# Exploring a nanobody interface with a MazF family protein

The target was a MazF family transcriptional regulator from Paenibacillaceae: MNHNRGDVYLVLYPFDDGEKEKLRPGIILDTKDKRSIVIKVTSNEERGNDSRDLALVYWQAAGLQKPSVARCSMFVPLNHDKIDKYLGTLHPEDLINVLAHFYK

The starting binder was a 117-residue nanobody: QVQLAESGGGLVQPGGSLRLSCSASGGKHELHGMGWYRQAPGKQRELVASIIGVVNIRTNYADSVKGRFTISRDNVEKRVYLEMNNLKPEDTAVYYCNAERMFDEYWGQGTQVTVSS

The site included the target's charged stretch from Glu19 to Arg24, nonpolar side chains such as Leu10, Pro25 and Leu87, and loops carrying Gln65, Lys66, Asp84 and Lys85. The nanobody met it with all three binding loops (CDR1, CDR2 and CDR3) and some framework. Numbering is sequential along each chain.

All structures and binding effects here were computed, not measured. Each mutant was built from and compared with the best design so far, called the reference, which was initially the starting nanobody.

## G53T/R58K

In the binder's CDR2, Gly53 grazed target Leu23 and Asp84, while Arg58 rested on target Leu12 and hydrogen-bonded to the Asp81 backbone. Given G53T/R58K, the binder was predicted to bind far worse. No reliable bound structure emerged, so the substitutions could not be judged separately.

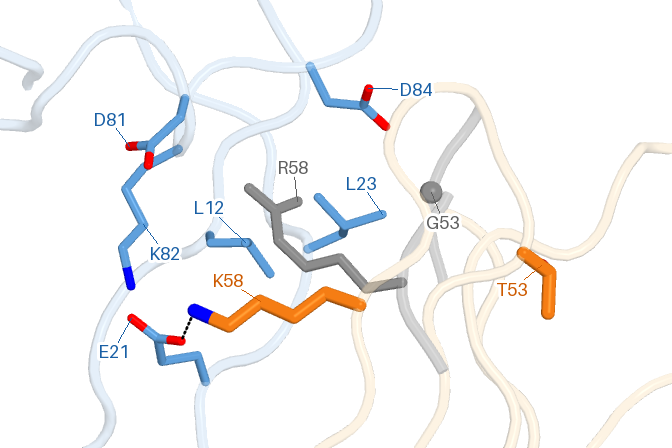
G53T/R58K near target Leu12, Leu23, Asp81 and Asp84, with old side chains gray, new ones orange and target residues blue. Dashes in these pictures mark polar contacts in a single prediction; a bond that most other predictions lack is treated as absent in the text.

## H29Y/N56F

His29 in CDR1 brushed target Gln65, and Asn56 in CDR2 made a backbone hydrogen bond to target Asp84. Versus the reference, H29Y/N56F bound about equally well in the prediction. Tyr29 found no lasting contact, while Phe56 kept the bond and leaned on target Asp81. Binder Ile52 shifted from target Leu23 to Glu21. A main-chain bond can survive a new side chain, which may explain the tolerance.

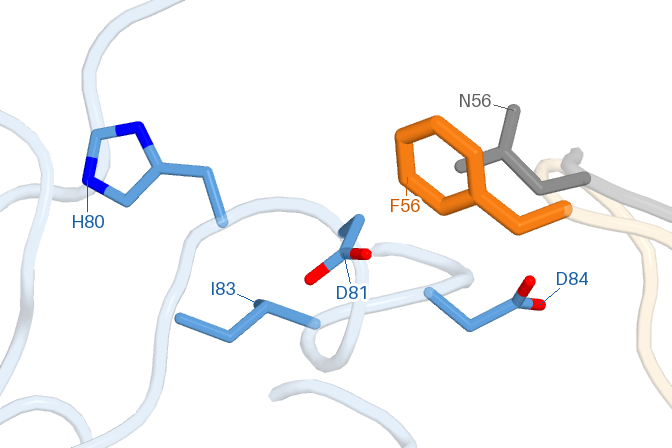
N56F beside target His80, Asp81, Ile83 and Asp84.

## E30L/G53S

Glu30 in CDR1 formed a salt bridge with target Lys85, and binder Gly53 lay near target Leu23 and Asp84. The E30L/G53S complex was predicted to be far less tight than the reference, and its geometry was uncertain. Leucine cannot form that bridge, but replacing the glycine could also have been responsible.

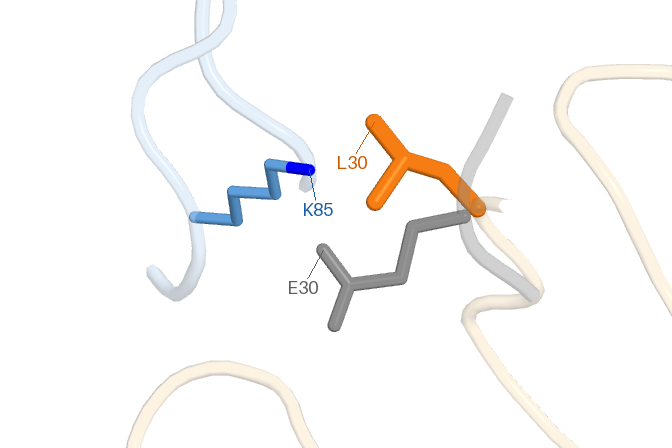
E30L near target Lys85, with the mutant laid onto the earlier design's pose.

## H32W/G53H

His32 in CDR1 lay against target Leu10 and Leu23, and binder Gly53 also skimmed Leu23. Introducing H32W/G53H gave much looser predicted binding. The nanobody could not be placed with confidence. Crowding from two larger side chains near one leucine was a possible cause.

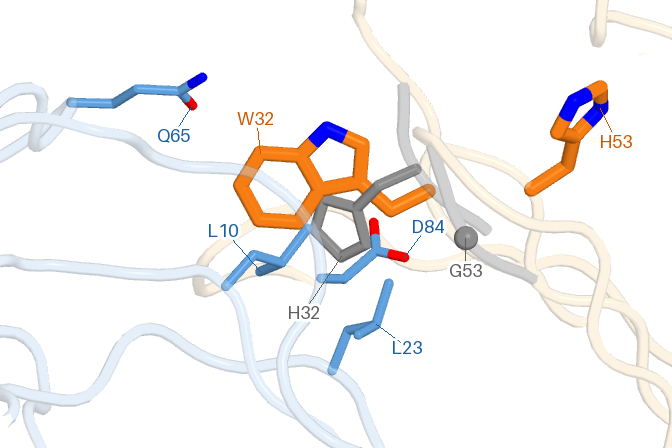
H32W/G53H with target Leu10, Leu23, Gln65 and Asp84.

## G53V/M102I

This mutant changed the binder's lightly touching Gly53 along with Met102, a CDR3 residue nestled among target Pro25, Leu64, Gln65 and Leu87. The G53V/M102I substitutions sharply reduced predicted affinity and left no dependable structure. Branched isoleucine might fit less well than flexible methionine, but the glycine change obscured its effect.

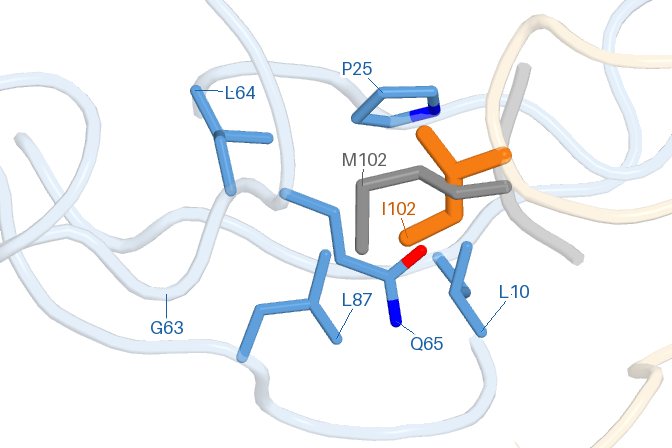
M102I among target Pro25, Leu64, Gln65 and Leu87.

## G53W/V55T

Binder Val55 pressed against target Asp84 and made a backbone hydrogen bond to it, whereas Gly53 only grazed it. Placed in the reference, G53W/V55T shifted predicted binding very unfavorably, with no trustworthy complex to inspect. Threonine resembles valine in shape, so the bulky tryptophan was the likelier cause.

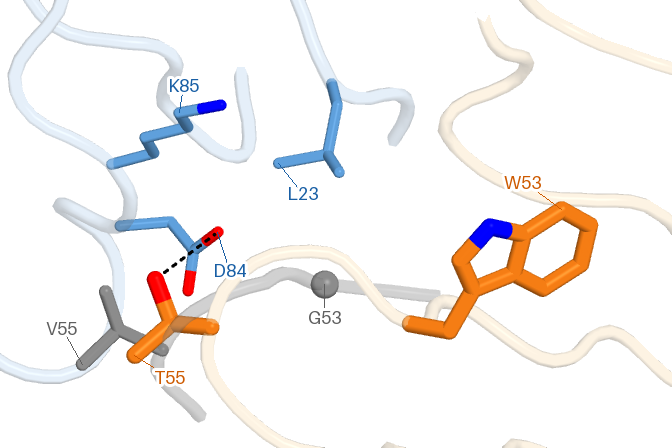
G53W/V55T near target Leu23, Asp84 and Lys85.

## V54Y/V55F

Binder Val54 and Val55 both made backbone hydrogen bonds to target Asp84, resting on target Lys85 and Asp84 respectively. With V54Y/V55F, the binder was expected to bind worse. Both bonds survived, but both rings now lay against Lys85, and binder Ile52 traded target Leu23 for Glu21. That trade had also occurred in the neutral H29Y/N56F, so the contacts gave no clear explanation.

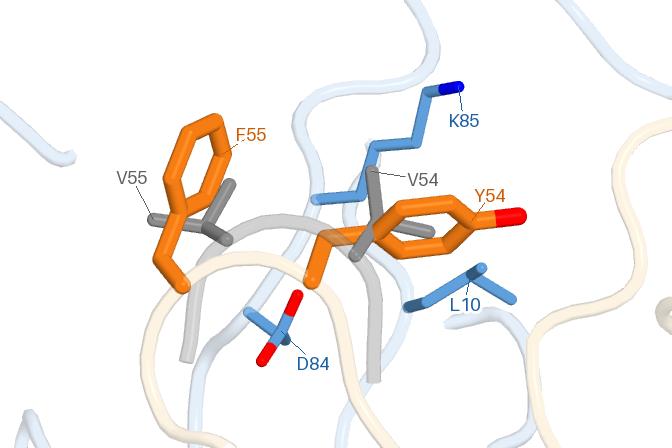
V54Y/V55F with target Leu10, Asp84 and Lys85.

## G53R/F103W

Phe103 in CDR3 sat among target Pro25, Val41, Thr42, Ser43, Leu64 and Lys66, in contrast to binder Gly53 with its glancing contacts. Versus the reference, G53R/F103W was predicted to bind far worse. No convincing bound arrangement was found. Tryptophan may have been too large for the pocket, but Arg53 alone might have sufficed.

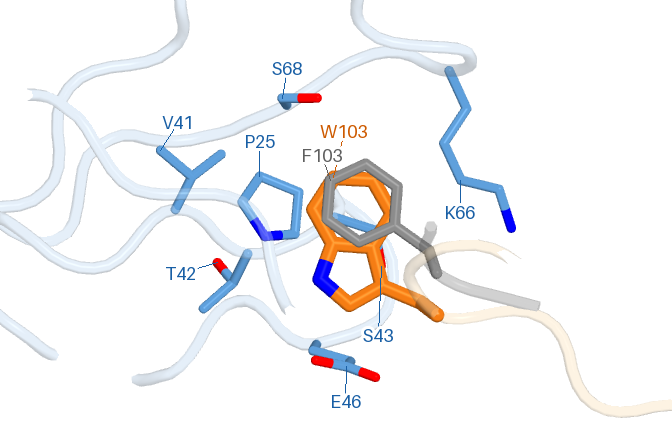
F103W among target Pro25, Val41, Thr42, Ser43 and Lys66.

## G53Q/N56G

Binder Gly53 brushed target Asp84, to which binder Asn56 was bonded through the backbone. The G53Q/N56G complex was computed to be much less tight than the reference, and its contacts could not be trusted. A new glycine farther along CDR2 apparently could not stand in for the original.

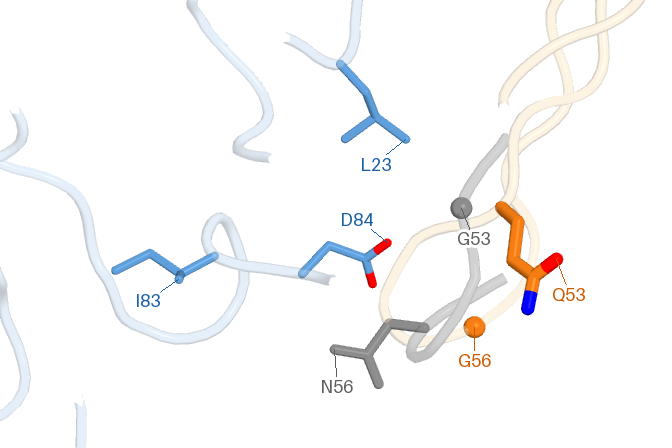
G53Q/N56G near target Leu23, Ile83 and Asp84.

## G53H/R58K

This mutant revisited binder Gly53, near target Leu23, and binder Arg58, which touched target Leu12 and Asp81. Introducing G53H/R58K produced much looser binding in the prediction, again without a reliable structure. Lysine preserved the positive charge, suggesting that the missing glycine or arginine's particular shape mattered.

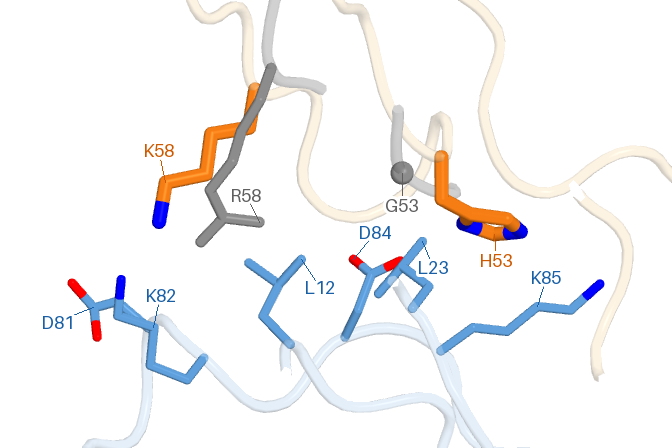
G53H/R58K with target Leu12, Leu23, Asp81 and Asp84.

## H32F/N56H

Binder His32 covered target Leu10 and Leu23, and binder Asn56 held its backbone bond to target Asp84. The H32F/N56H substitutions were roughly neutral for predicted affinity. Phe32 kept only Leu10, while His56 retained the bond and added contact with target Asp81. Binder Arg101 and Asp104 lost their hydrogen bonds to target Gln65, suggesting that these were dispensable or offset elsewhere.

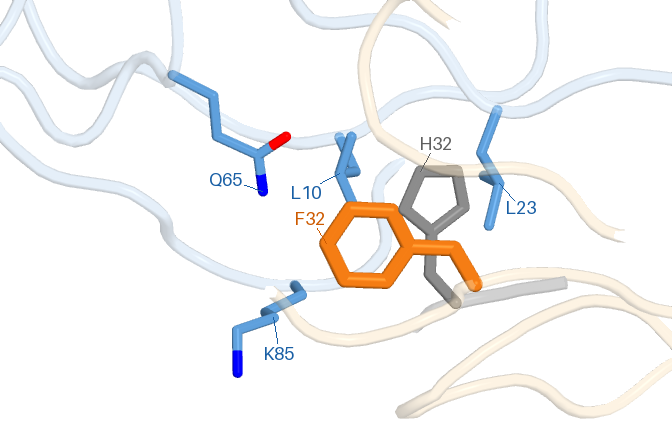
H32F beside target Leu10, Leu23, Gln65 and Lys85.

## H32V/R58N

Here two binder side chains were shortened: His32, on target Leu10 and Leu23, and Arg58, on target Leu12 and Asp81. In the reference, H32V/R58N shifted predicted binding unfavorably. Val32 kept only Leu23, although binder Met102 picked up Leu10. Asn58 scarcely reached Leu12 and lost the Asp81 bond, and CDR3's bonds to target Gln65 disappeared too. Reduced reach at either position could explain the decline.

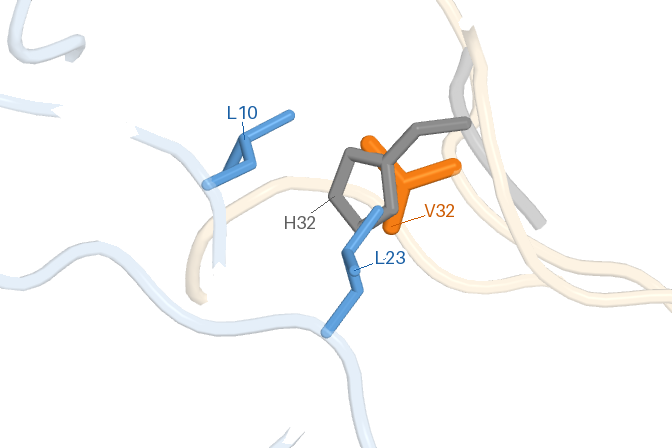
H32V next to target Leu10 and Leu23.

## E30D/R58N

Binder Glu30 paired with target Lys85, while binder Arg58 spanned target Leu12 and the Asp81 backbone. Given E30D/R58N, the binder was expected to bind far worse. Asp30 lost the salt bridge and merely brushed target Gln65, and Asn58 again hardly met Leu12. The drop exceeded that of H32V/R58N, hinting that position 30 needed glutamate's length as well as its charge.

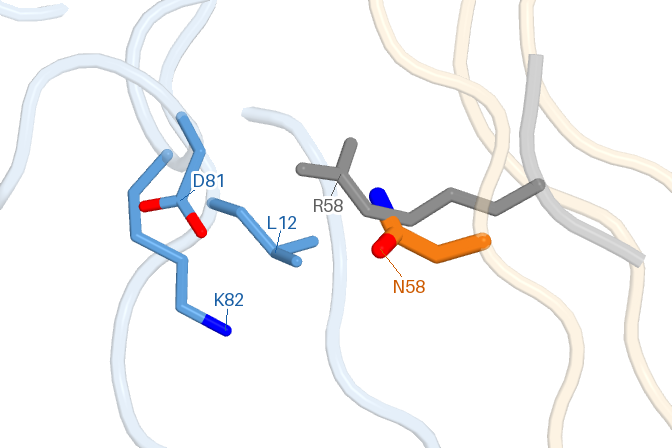
R58N near target Leu12, Asp81 and Lys82.

## R101P/F103H

In CDR3, Arg101 hydrogen-bonded to target Gln65, and Phe103 occupied the pocket around target Pro25. Versus the reference, R101P/F103H bound worse in the prediction. Pro101 only grazed Gln65. His103 gained a hydrogen bond to target Ser68 but lost target Val41 and Leu64. A smaller, polar ring may have suited those nonpolar neighbors poorly, though proline could also have constrained the loop.

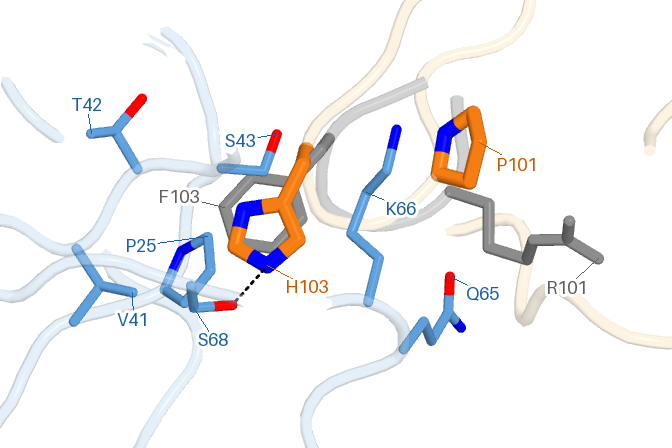
R101P/F103H with target Pro25, Val41, Gln65 and Ser68.

## G53D/D104Y

Asp104 in CDR3 hydrogen-bonded to target Gln65 and formed a salt bridge with target Lys66, while binder Gly53 skimmed target Asp84. The G53D/D104Y complex was predicted to be far less tight than the reference, with no credible placement. Tyrosine removed a complementary charge and aspartate put an acid near Asp84, but simply losing glycine may have been enough.

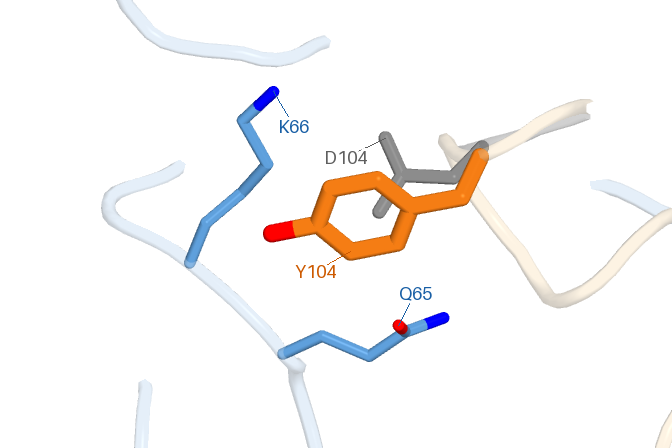
D104Y beside target Gln65 and Lys66.

## N56F/R101N

Binder Asn56 bonded to target Asp84 through its backbone, and binder Arg101 bonded to target Gln65. Introducing N56F/R101N gave tighter predicted binding, and this mutant became the reference.

Phe56 kept its bond and rested on target Asp81. Asn101 only brushed target Leu23, Arg24 and Gln65, while binder Asp104 lost its Gln65 bond and Phe103 left target Val41. These contacts did not explain the gain. Since N56F had been neutral alongside H29Y, R101N or the combination may have helped, perhaps by removing a positive charge near a lysine-rich surface.

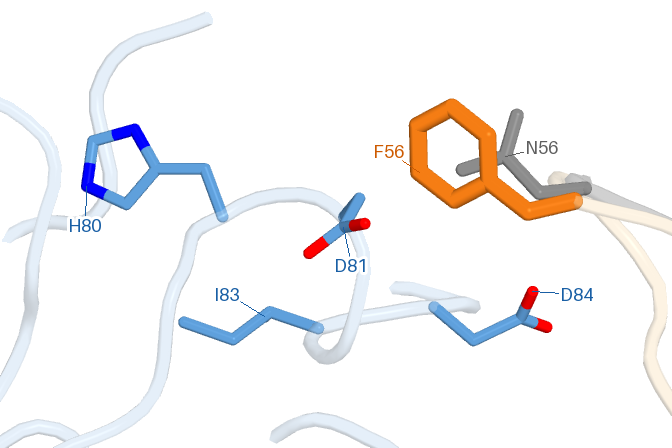
N56F with target His80, Asp81, Ile83 and Asp84.

## E100D/N101T

In the new reference, Glu100 in CDR3 formed salt bridges with target Lys20 and Arg24, and neighboring Asn101 made only glancing contacts. The E100D/N101T substitutions enhanced predicted affinity and were carried forward with N56F.

Asp100 kept both bridges and also lay against target Lys22, while binder Asn98 gained contact with Lys20. Thr101 just grazed target Leu23 and Arg24. The shorter acid may have seated CDR3 more snugly on this basic stretch, although neither substitution was tested alone.

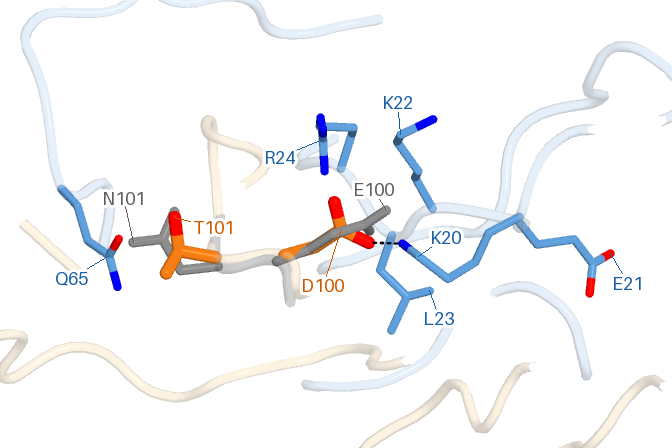
E100D/N101T near target Lys20, Lys22, Leu23 and Arg24.

## M34S/G53K

Met34 in CDR1 scarcely reached target Lys20, and binder Gly53 still skimmed target Leu23 and Asp84. Placed in the reference, M34S/G53K shifted predicted binding very unfavorably and was not kept. Both new residues made the same faint contacts, but binder Val54 lost its Asp84 bond and moved from target Lys85 to Leu12 and Lys82. This suggested that replacing glycine disturbed the shape of CDR2.

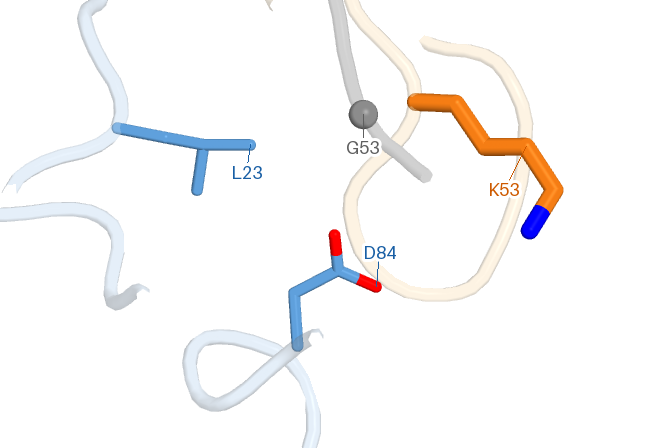
G53K beside target Leu23 and Asp84.

## N56F/E100D/R101T and what the target wants

The best design overall carried N56F/E100D/R101T relative to the start and was predicted to bind better, with a confidently modelled interface.

Its sequence was: QVQLAESGGGLVQPGGSLRLSCSASGGKHELHGMGWYRQAPGKQRELVASIIGVVFIRTNYADSVKGRFTISRDNVEKRVYLEMNNLKPEDTAVYYCNADTMFDEYWGQGTQVTVSS

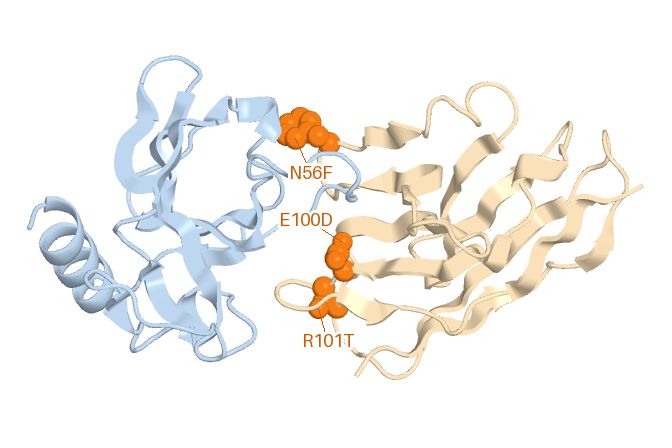
The whole final complex, with the target pale blue, the binder pale orange and the N56F/E100D/R101T side chains as orange spheres.

The predictions favor acidic binder residues facing the target's basic ones: Glu30 at Lys85, Asp100 at Lys20 and Arg24, Asp104 at Lys66 and Glu105 at Lys22. They also favor keeping the binder's nonpolar Met102 and Phe103 around target Pro25, a histidine or phenylalanine ring at position 32 against target Leu10, and the long Arg58 against target Leu12. Binder position 56 accepts a ring, and position 101 fared best with a small polar side chain. Because substitutions came in pairs, these individual preferences remain inferences.

Above all, the predictions favor keeping binder Gly53, with positions 54 to 56 bonding to target Asp84 through their backbone. Every mutant that replaced this glycine fared far worse, whatever the new side chain, plausibly because the loop needs a conformation that glycine adopts most easily. The changes to avoid are any side chain at binder position 53, aromatic rings at both 54 and 55, and, more tentatively, shorter side chains at 30 and 58 or a polar ring at 103.